The target is FK506-binding protein 2 from fungi.

Target sequence: MRVPIITTLLTLALTGLSQAASLGVETTHGVECNRKTTKGDTVKMHYRGTLAEDGSQFDASYDRGTPFKFKLGAGRVIKGWDEGLLDMCVGEKRTLTIPPEYGYGDRGIGPIPGGATLIFQTELLEIEGVPKDEL

Starting nanobody, numbered sequentially along the chain like the target: QVQLQESGGGLVQAGGSLRLSCAASGTISSDSRMGWYRQAPGKEREFVAAISSSGTTHYADSVKGRFTISRDNAKNTVYLQMNSLKPEDTAVYYCAVYSLIMSGDIALTYWGQGTQVTVSS

Predicted complex (target, then binder):
């Protein structure tokens, strides 16, 4: 044995790790506020979701006329939303670029193919239970 | 829980038409989609079409212009009108209910038992 197995295995493990794309978070309309979203907040969002590959829309709350309500940071939504919508002011808009590791992975769902990167335009409408004077 | 019942499958000659129906029982959230997947022998299940409660539709490229999905919200029923059928459309067609955005331990997709569509050449 000319080369230590541990050194070879560590080198192969490091070179074998896929480089995961990072979550993209871009504020498209900024708002100054005193109260930003945190883990555990119940929030109401408008959104439009498109595939990065071809720009096709797969979902939009605007088409239903009702905002989407969920508990932030609680594993109730895809990882890209739970991480990308923290520290957000009411009235703020963000574009999220969600690689598959932060979305639906290799399997996809419905019209979203496996391995898809998702683009979400989001708008925070409300943090439930927060008085208007604290925003 | 949601139960889904498909109907309307059968044997049809190429160029023909079929209409599939899927009735849902139980409570379906307004954020859910109803739609269709299909699985040919030896192939993976693939998305065909879906419709939201507001009537927004999505189609796989392979069926655009030939298939039309529609929904009767009062009956919790979706329909798939399949026109200009081809032998490659032969598959078991599954009704599905799913929600986008949601994750975690909650089931993301509910499935029917399937209905066979066979298109002869």

None of these binders has been made or tested, so every structure and binding effect described is a computed prediction.

What happens in the first trial, when the binder's CDR3 receives Y98A, S99I and S103N?

Prediction: The combination is strongly deleterious, and the starting design remains the current lead. Before the change, the binder's Tyr98 rests against the target's Ile109, Gly110 and Pro111, Ser99 makes only glancing contact, and Ser103 forms a backbone hydrogen bond with the target's Arg76 while touching Val77. The variant cannot be placed reliably on the target. Removing an aromatic ring may cost important packing, but any of the substitutions could be responsible.

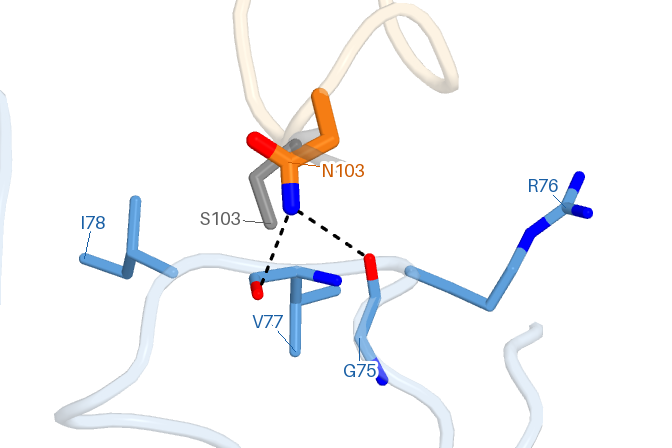
S103N near the target's Gly75, Arg76, Val77 and Ile78, with the old side chain gray, the new one orange and target residues blue. Throughout, dashed lines are the polar contacts of just the one model drawn; a bond that most other predictions lack is treated as absent in the text.

How does the binder fare with R33K in CDR1 and S103A in CDR3?

Prediction: This variant is superior by the score and becomes the current lead. Like arginine, the binder's Lys33 forms a salt bridge with the target's Asp59 and sits near the similarly charged Arg64. Ala103 keeps serine's contacts with the target's Arg76 and Val77, as a backbone bond needs no hydroxyl. Elsewhere, the binder's Leu100 gains packing on the target's Ile112, while the binder's His58 loses a hydrogen bond to the backbone of the target's Phe58. These modest shifts do not reveal which substitution helps.

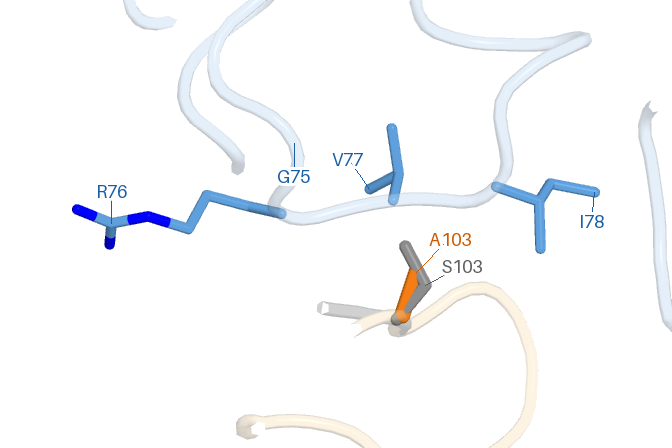
S103A beside the target's Gly75, Arg76, Val77 and Ile78.

What follows from D31G in CDR1, S53Q in CDR2 and I101L in CDR3?

Prediction: Together they are deleterious. The binder's Ile101 occupies a hydrophobic pocket formed by the target's Tyr47, Phe68, Val77, Trp81 and Phe120, and its backbone hydrogen-bonds to Ile78 and Tyr104. Leucine keeps all of this except the Val77 contact. Gly31 gives up aspartate's packing on the target's Phe68, Gln53 loses serine's faint contact with Arg64, and the binder's Ser54 also stops packing on Arg64. The cost may be spread over these small losses.

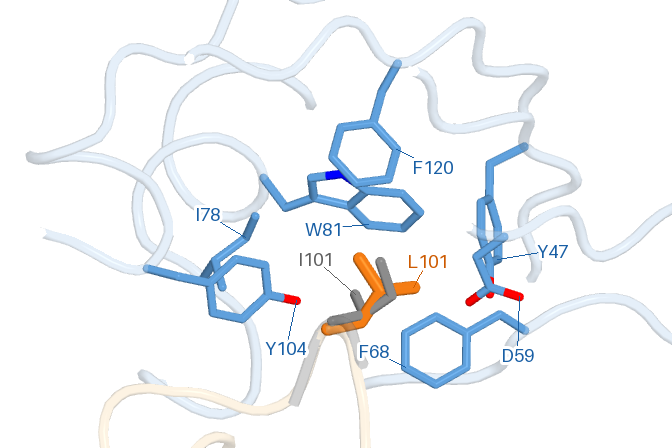
I101L among the target's Tyr47, Asp59, Phe68, Ile78, Trp81, Tyr104 and Phe120.

What is the effect of pairing S99T with I101Q in CDR3?

Prediction: The result is far inferior by the score. The binder's Thr99 just grazes the target's Ile109, as serine does. Gln101, however, loses isoleucine's pocket packing and both backbone hydrogen bonds, merely brushing the target's Val77, Ile78 and Tyr104. The binder's Met102 also leaves the target's Phe68. A polar amide is costly to bury among aromatic rings, which makes I101Q the likelier cause.

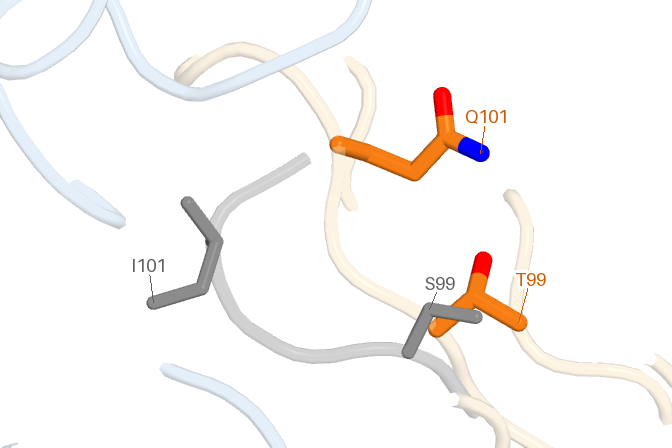
I101Q and S99T, with the old binder laid onto the new pose and no target residue close enough to be drawn.

How does Y98F alone, in CDR3, compare with the current lead?

Prediction: It is beneficial and is carried forward. The binder's Phe98 still lies against the target's Ile109 and Gly110, though in this model it no longer packs on Pro111. The binder's Leu100 picks up that proline, and Lys33 gains packing on the target's Asp59 and a hydrogen bond to the Phe58 backbone. Only a hydroxyl is removed, so this nonpolar loop of the target appears to prefer a plain ring, perhaps because neighboring residues can then settle closer.

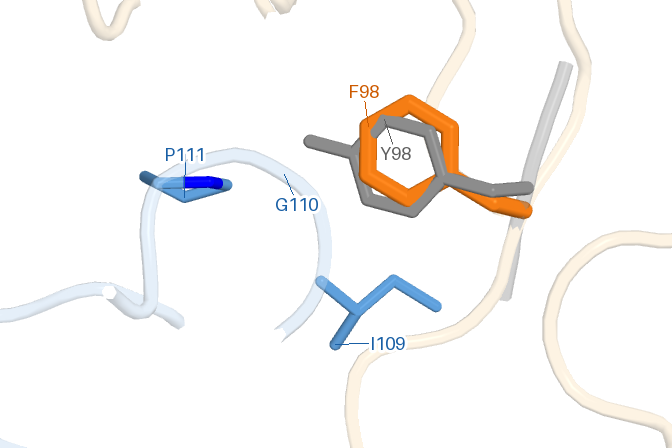
Y98F beside the target's Ile109, Gly110 and Pro111.

What comes of combining S30E in CDR1, H58L in CDR2 and A103V in CDR3?

Prediction: A large deleterious effect results. At binder position 30, glutamate packs on the target's Thr66 but lacks serine's backbone hydrogen bond to Arg64. The binder's Leu58 still touches the target's Phe58 and Pro111, yet cannot reproduce histidine's hydrogen bond to the Gln57 backbone. Val103 keeps the backbone bond with the target's Arg76 and spreads its packing from Val77 to Arg76, Ile78 and Tyr104. Meanwhile, the binder's Lys33 and Met102 lose hydrogen bonds, and Leu100 leaves the target's Asp59. The extra packing apparently cannot offset the lost polar contacts.

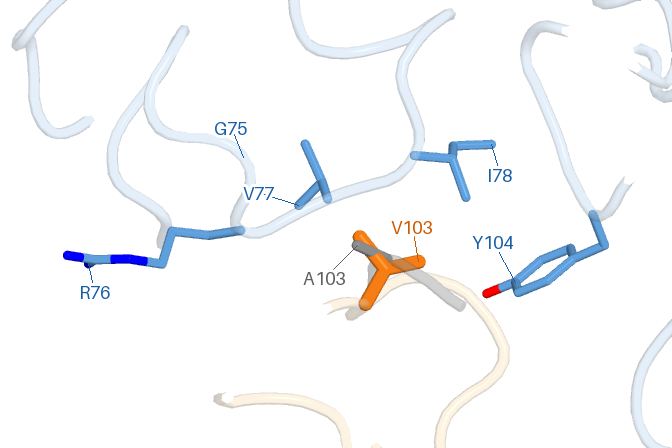
A103V with the target's Gly75, Arg76, Val77, Ile78 and Tyr104.

What if the neighboring CDR3 positions receive A103I and G104I?

Prediction: By the score, this design is much inferior to the current lead. The binder's Ile103 holds the backbone bond with the target's Arg76 but trades Val77 for Ile78 and Tyr104. At binder position 104, a light touch on the target's Tyr104 becomes an equally light one on Arg76. The binder's Met102 loses its backbone hydrogen bond to that tyrosine, and Ile106 comes off the target's Arg76. The Met102 bond also disappears in the Val103 variant, suggesting that bulk here displaces the loop. Losing glycine's flexibility may add strain.

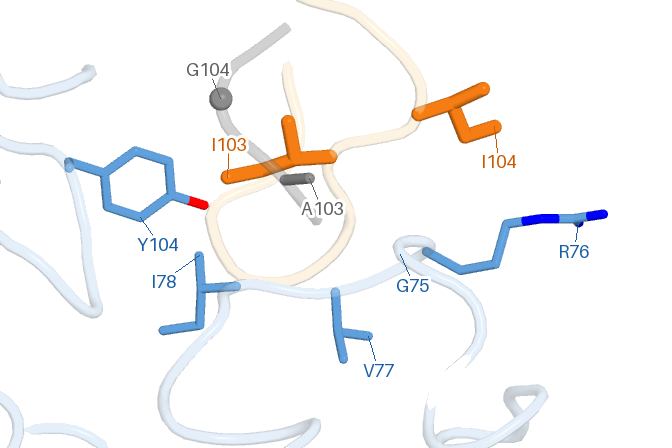
A103I and G104I near the target's Gly75, Arg76, Val77, Ile78 and Tyr104.

Where do S30T in CDR1 and A107I in CDR3 leave the design?

Prediction: The pair is deleterious. The binder's Thr30 preserves the backbone hydrogen bond to the target's Arg64. Ala107 skims the target's Tyr104 and Ile109, whereas the larger isoleucine finds no stable contact. The binder's Ala103 even gains packing on the target's Ile78, so the contacts do not clearly explain the decline.

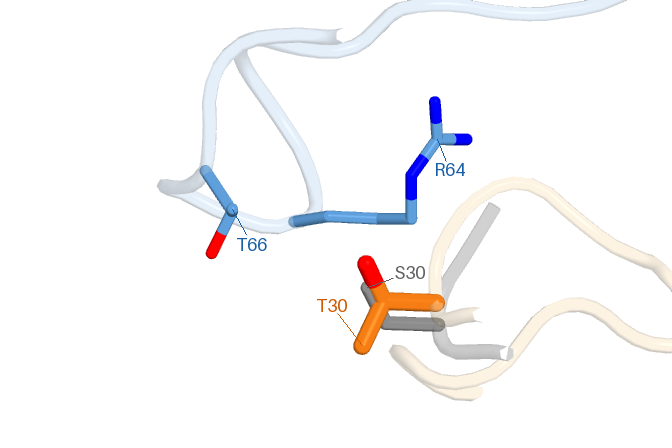
S30T near the target's Arg64 and Thr66.

What does S30N, in CDR1, do by itself?

Prediction: It is essentially neutral, and the current lead keeps Ser30. The binder's Asn30 makes the same hydrogen bond to the target's Arg64. Because that bond comes from the binder's backbone, swapping one small polar side chain for another plausibly matters little.

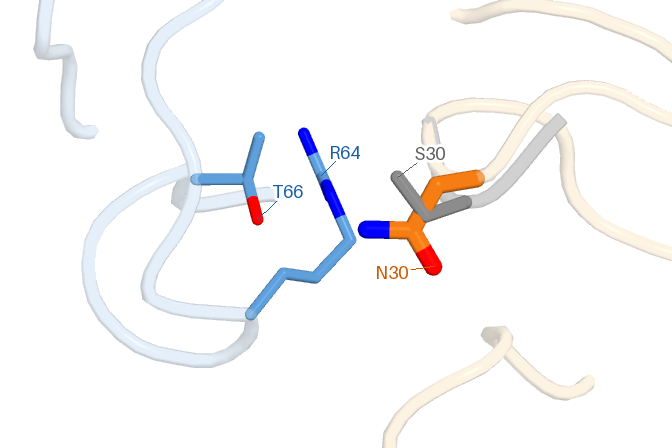
S30N near the target's Arg64 and Thr66.

How do S30R and D31N in CDR1 perform alongside S53G in CDR2?

Prediction: The variant is inferior by the score. The binder's Arg30 loses the backbone bond and only brushes the target's Arg64 and Thr66. Asn31 packs on the target's Phe68 as aspartate does, while Gly53 drops serine's slight contact with Arg64. Adding a positive charge and removing a negative one near this target arginine may be unfavorable, although the trial does not separate these effects.

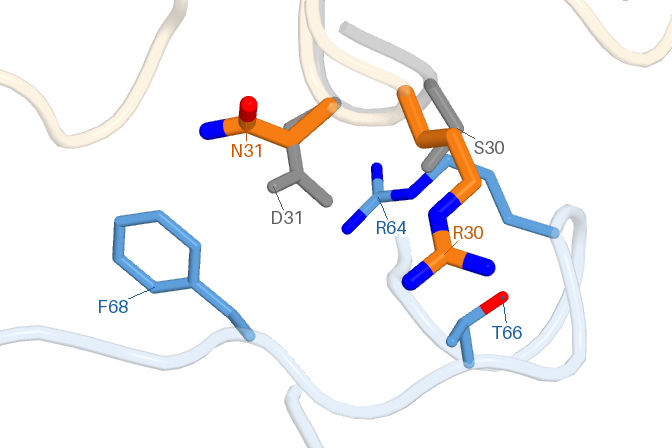
D31N and S30R with the target's Arg64, Thr66 and Phe68.

What is the outcome when S54R in CDR2 accompanies I101L in CDR3?

Prediction: These substitutions are strongly deleterious. The binder's Arg54 keeps serine's packing on the target's Arg64 and adds a hydrogen bond to its backbone, but brings like charges together. Leu101 retains its backbone bonds and exchanges the target's Val77 for Phe120 in the pocket. The contacts that the binder's Lys33 and Leu100 gained with Y98F all disappear. Charge repulsion or leucine's different branching could be shifting the binder.

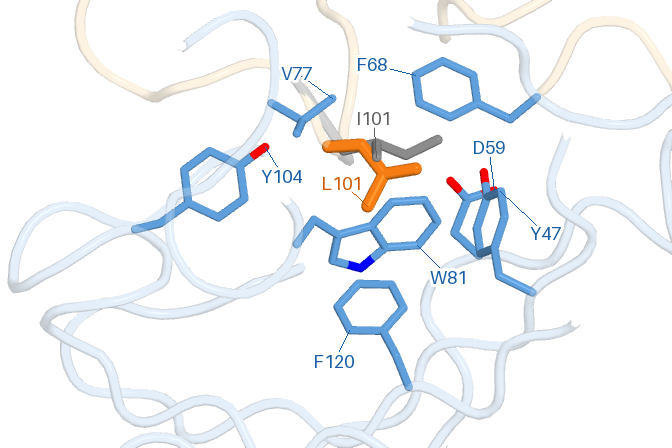
I101L among the target's Tyr47, Asp59, Phe68, Val77, Trp81, Tyr104 and Phe120.

What happens with the single CDR3 substitution L108H?

Prediction: The change is deleterious. In the current lead, the binder's Leu108 only lightly touches the target's Ile109. Histidine makes no lasting contact, and the binder's Lys33 loses its packing on the target's Asp59. Leucine may suit this nonpolar edge better, or help hold CDR3 in shape.

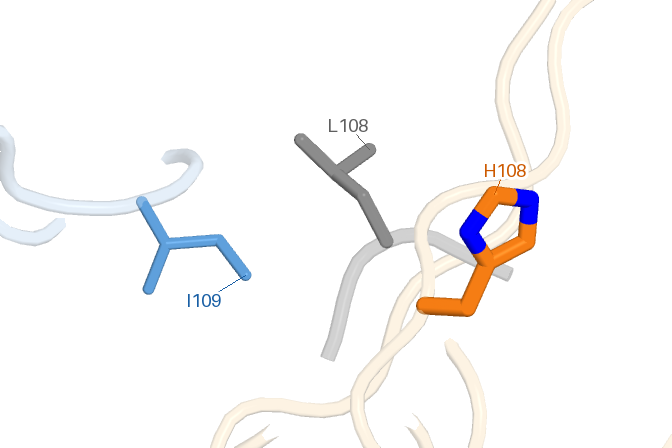
L108H near the target's Ile109.

How does the design respond to S30T in CDR1 with S53D in CDR2?

Prediction: It comes out inferior by the score. The binder's Thr30 again keeps the backbone bond to the target's Arg64. Asp53, despite its opposite charge, forms no salt bridge with that arginine and remains as marginal as serine, while the binder's Ser54 stops packing on it. Both trials containing S30T fall behind, but neither isolates it.

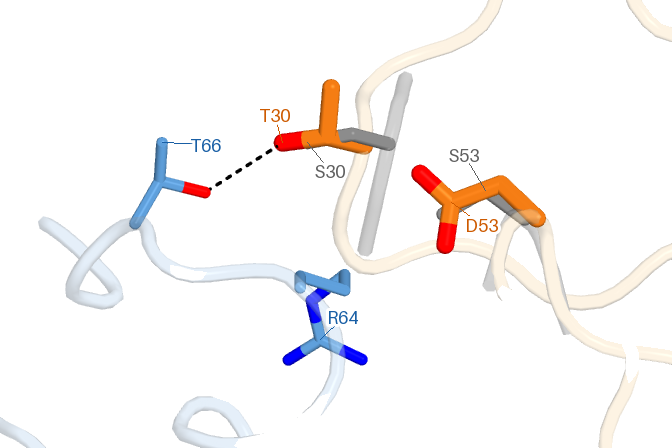
S30T and S53D near the target's Arg64 and Thr66.

What do I106K and A107L bring to CDR3?

Prediction: Their joint effect is deleterious. The binder's Ile106 leans on the target's Arg76, and Ala107 grazes Tyr104 and Ile109. Neither replacement holds a contact. Lysine may be repelled by the arginine, and leucine, like isoleucine earlier, draws no packing from its added size at position 107.

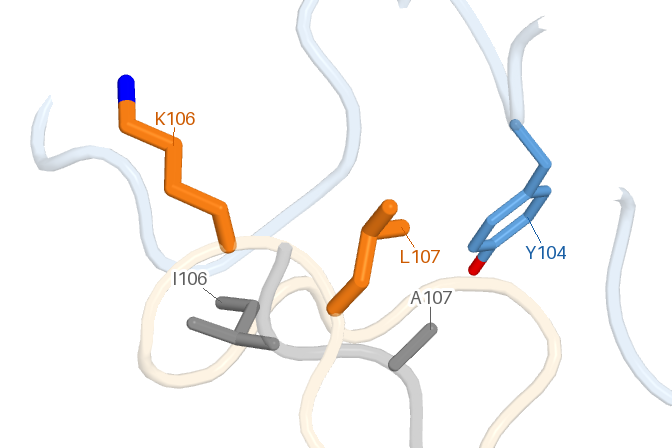
A107L and I106K near the target's Tyr104, with the old binder laid onto the new pose.

What results from I101V, M102R and A103S together in CDR3?

Prediction: The variant is superior by the score and becomes the current lead. The binder's Val101 no longer reaches the target's Val77, but keeps Tyr47, Phe68, Trp81 and the backbone bonds to Ile78 and Tyr104. Arg102 retains methionine's backbone bond to the target's Tyr104 and adds packing on Phe68, an aromatic ring that can suit arginine's long, flat-ended side chain. Ser103 keeps alanine's contacts with the target's Arg76 and Val77 and adds a hydrogen bond to the Gly75 backbone. The new contacts plausibly contribute, though no single substitution can be credited.

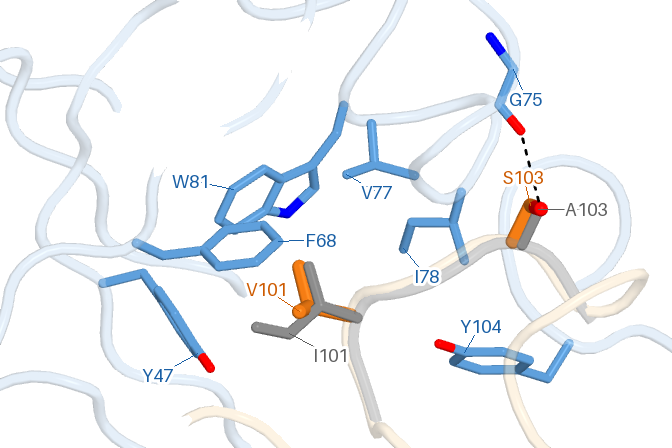
I101V and A103S with the target's Tyr47, Phe68, Gly75, Val77, Ile78, Trp81 and Tyr104.

This last variant is the best overall, far superior to the starting design by the score and with a confidently predicted interface. It carries R33K, Y98F, I101V and M102R, with position 103 back to its original serine.

Final sequence: QVQLQESGGGLVQAGGSLRLSCAASGTISSDSKMGWYRQAPGKEREFVAAISSSGTTHYADSVKGRFTISRDNAKNTVYLQMNSLKPEDTAVYYCAVFSLVRSGDIALTYWGQGTQVTVSS

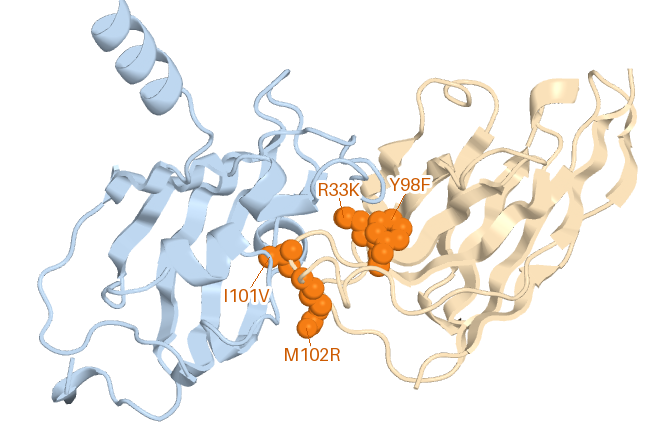
The final complex, with the target pale blue, the binder pale orange and side chains that differ from the start as orange spheres.

The predictions favor a binder whose CDR3 places a beta-branched hydrophobic residue, valine or isoleucine, at position 101 in the pocket lined by the target's Tyr47, Phe68 and Trp81. Backbone hydrogen bonds from binder positions 101 to 103 secure the loop to the target's Ile78, Tyr104 and Arg76. Arginine fits at 102, and a small serine or alanine at 103. The target's loop from Ile109 to Ile112 is best met by nonpolar surfaces, especially the binder's Phe98 and Leu100, supported by framework residues Phe47 and Tyr37, the latter bonding to the backbone of the target's Gly110.

Around this core, the predictions favor keeping the binder's Lys33 against the target's Asp59, His58 bonded to the backbone of the target's Gln57, serine or asparagine at 30, and hydrophobic residues at 106 and 108. They argue against histidine at 108 and, less firmly because these changes come in combinations, against glutamine or leucine at 101, larger side chains at 103, 104 and 107, and added positive charge beside the target's Arg64 or Arg76.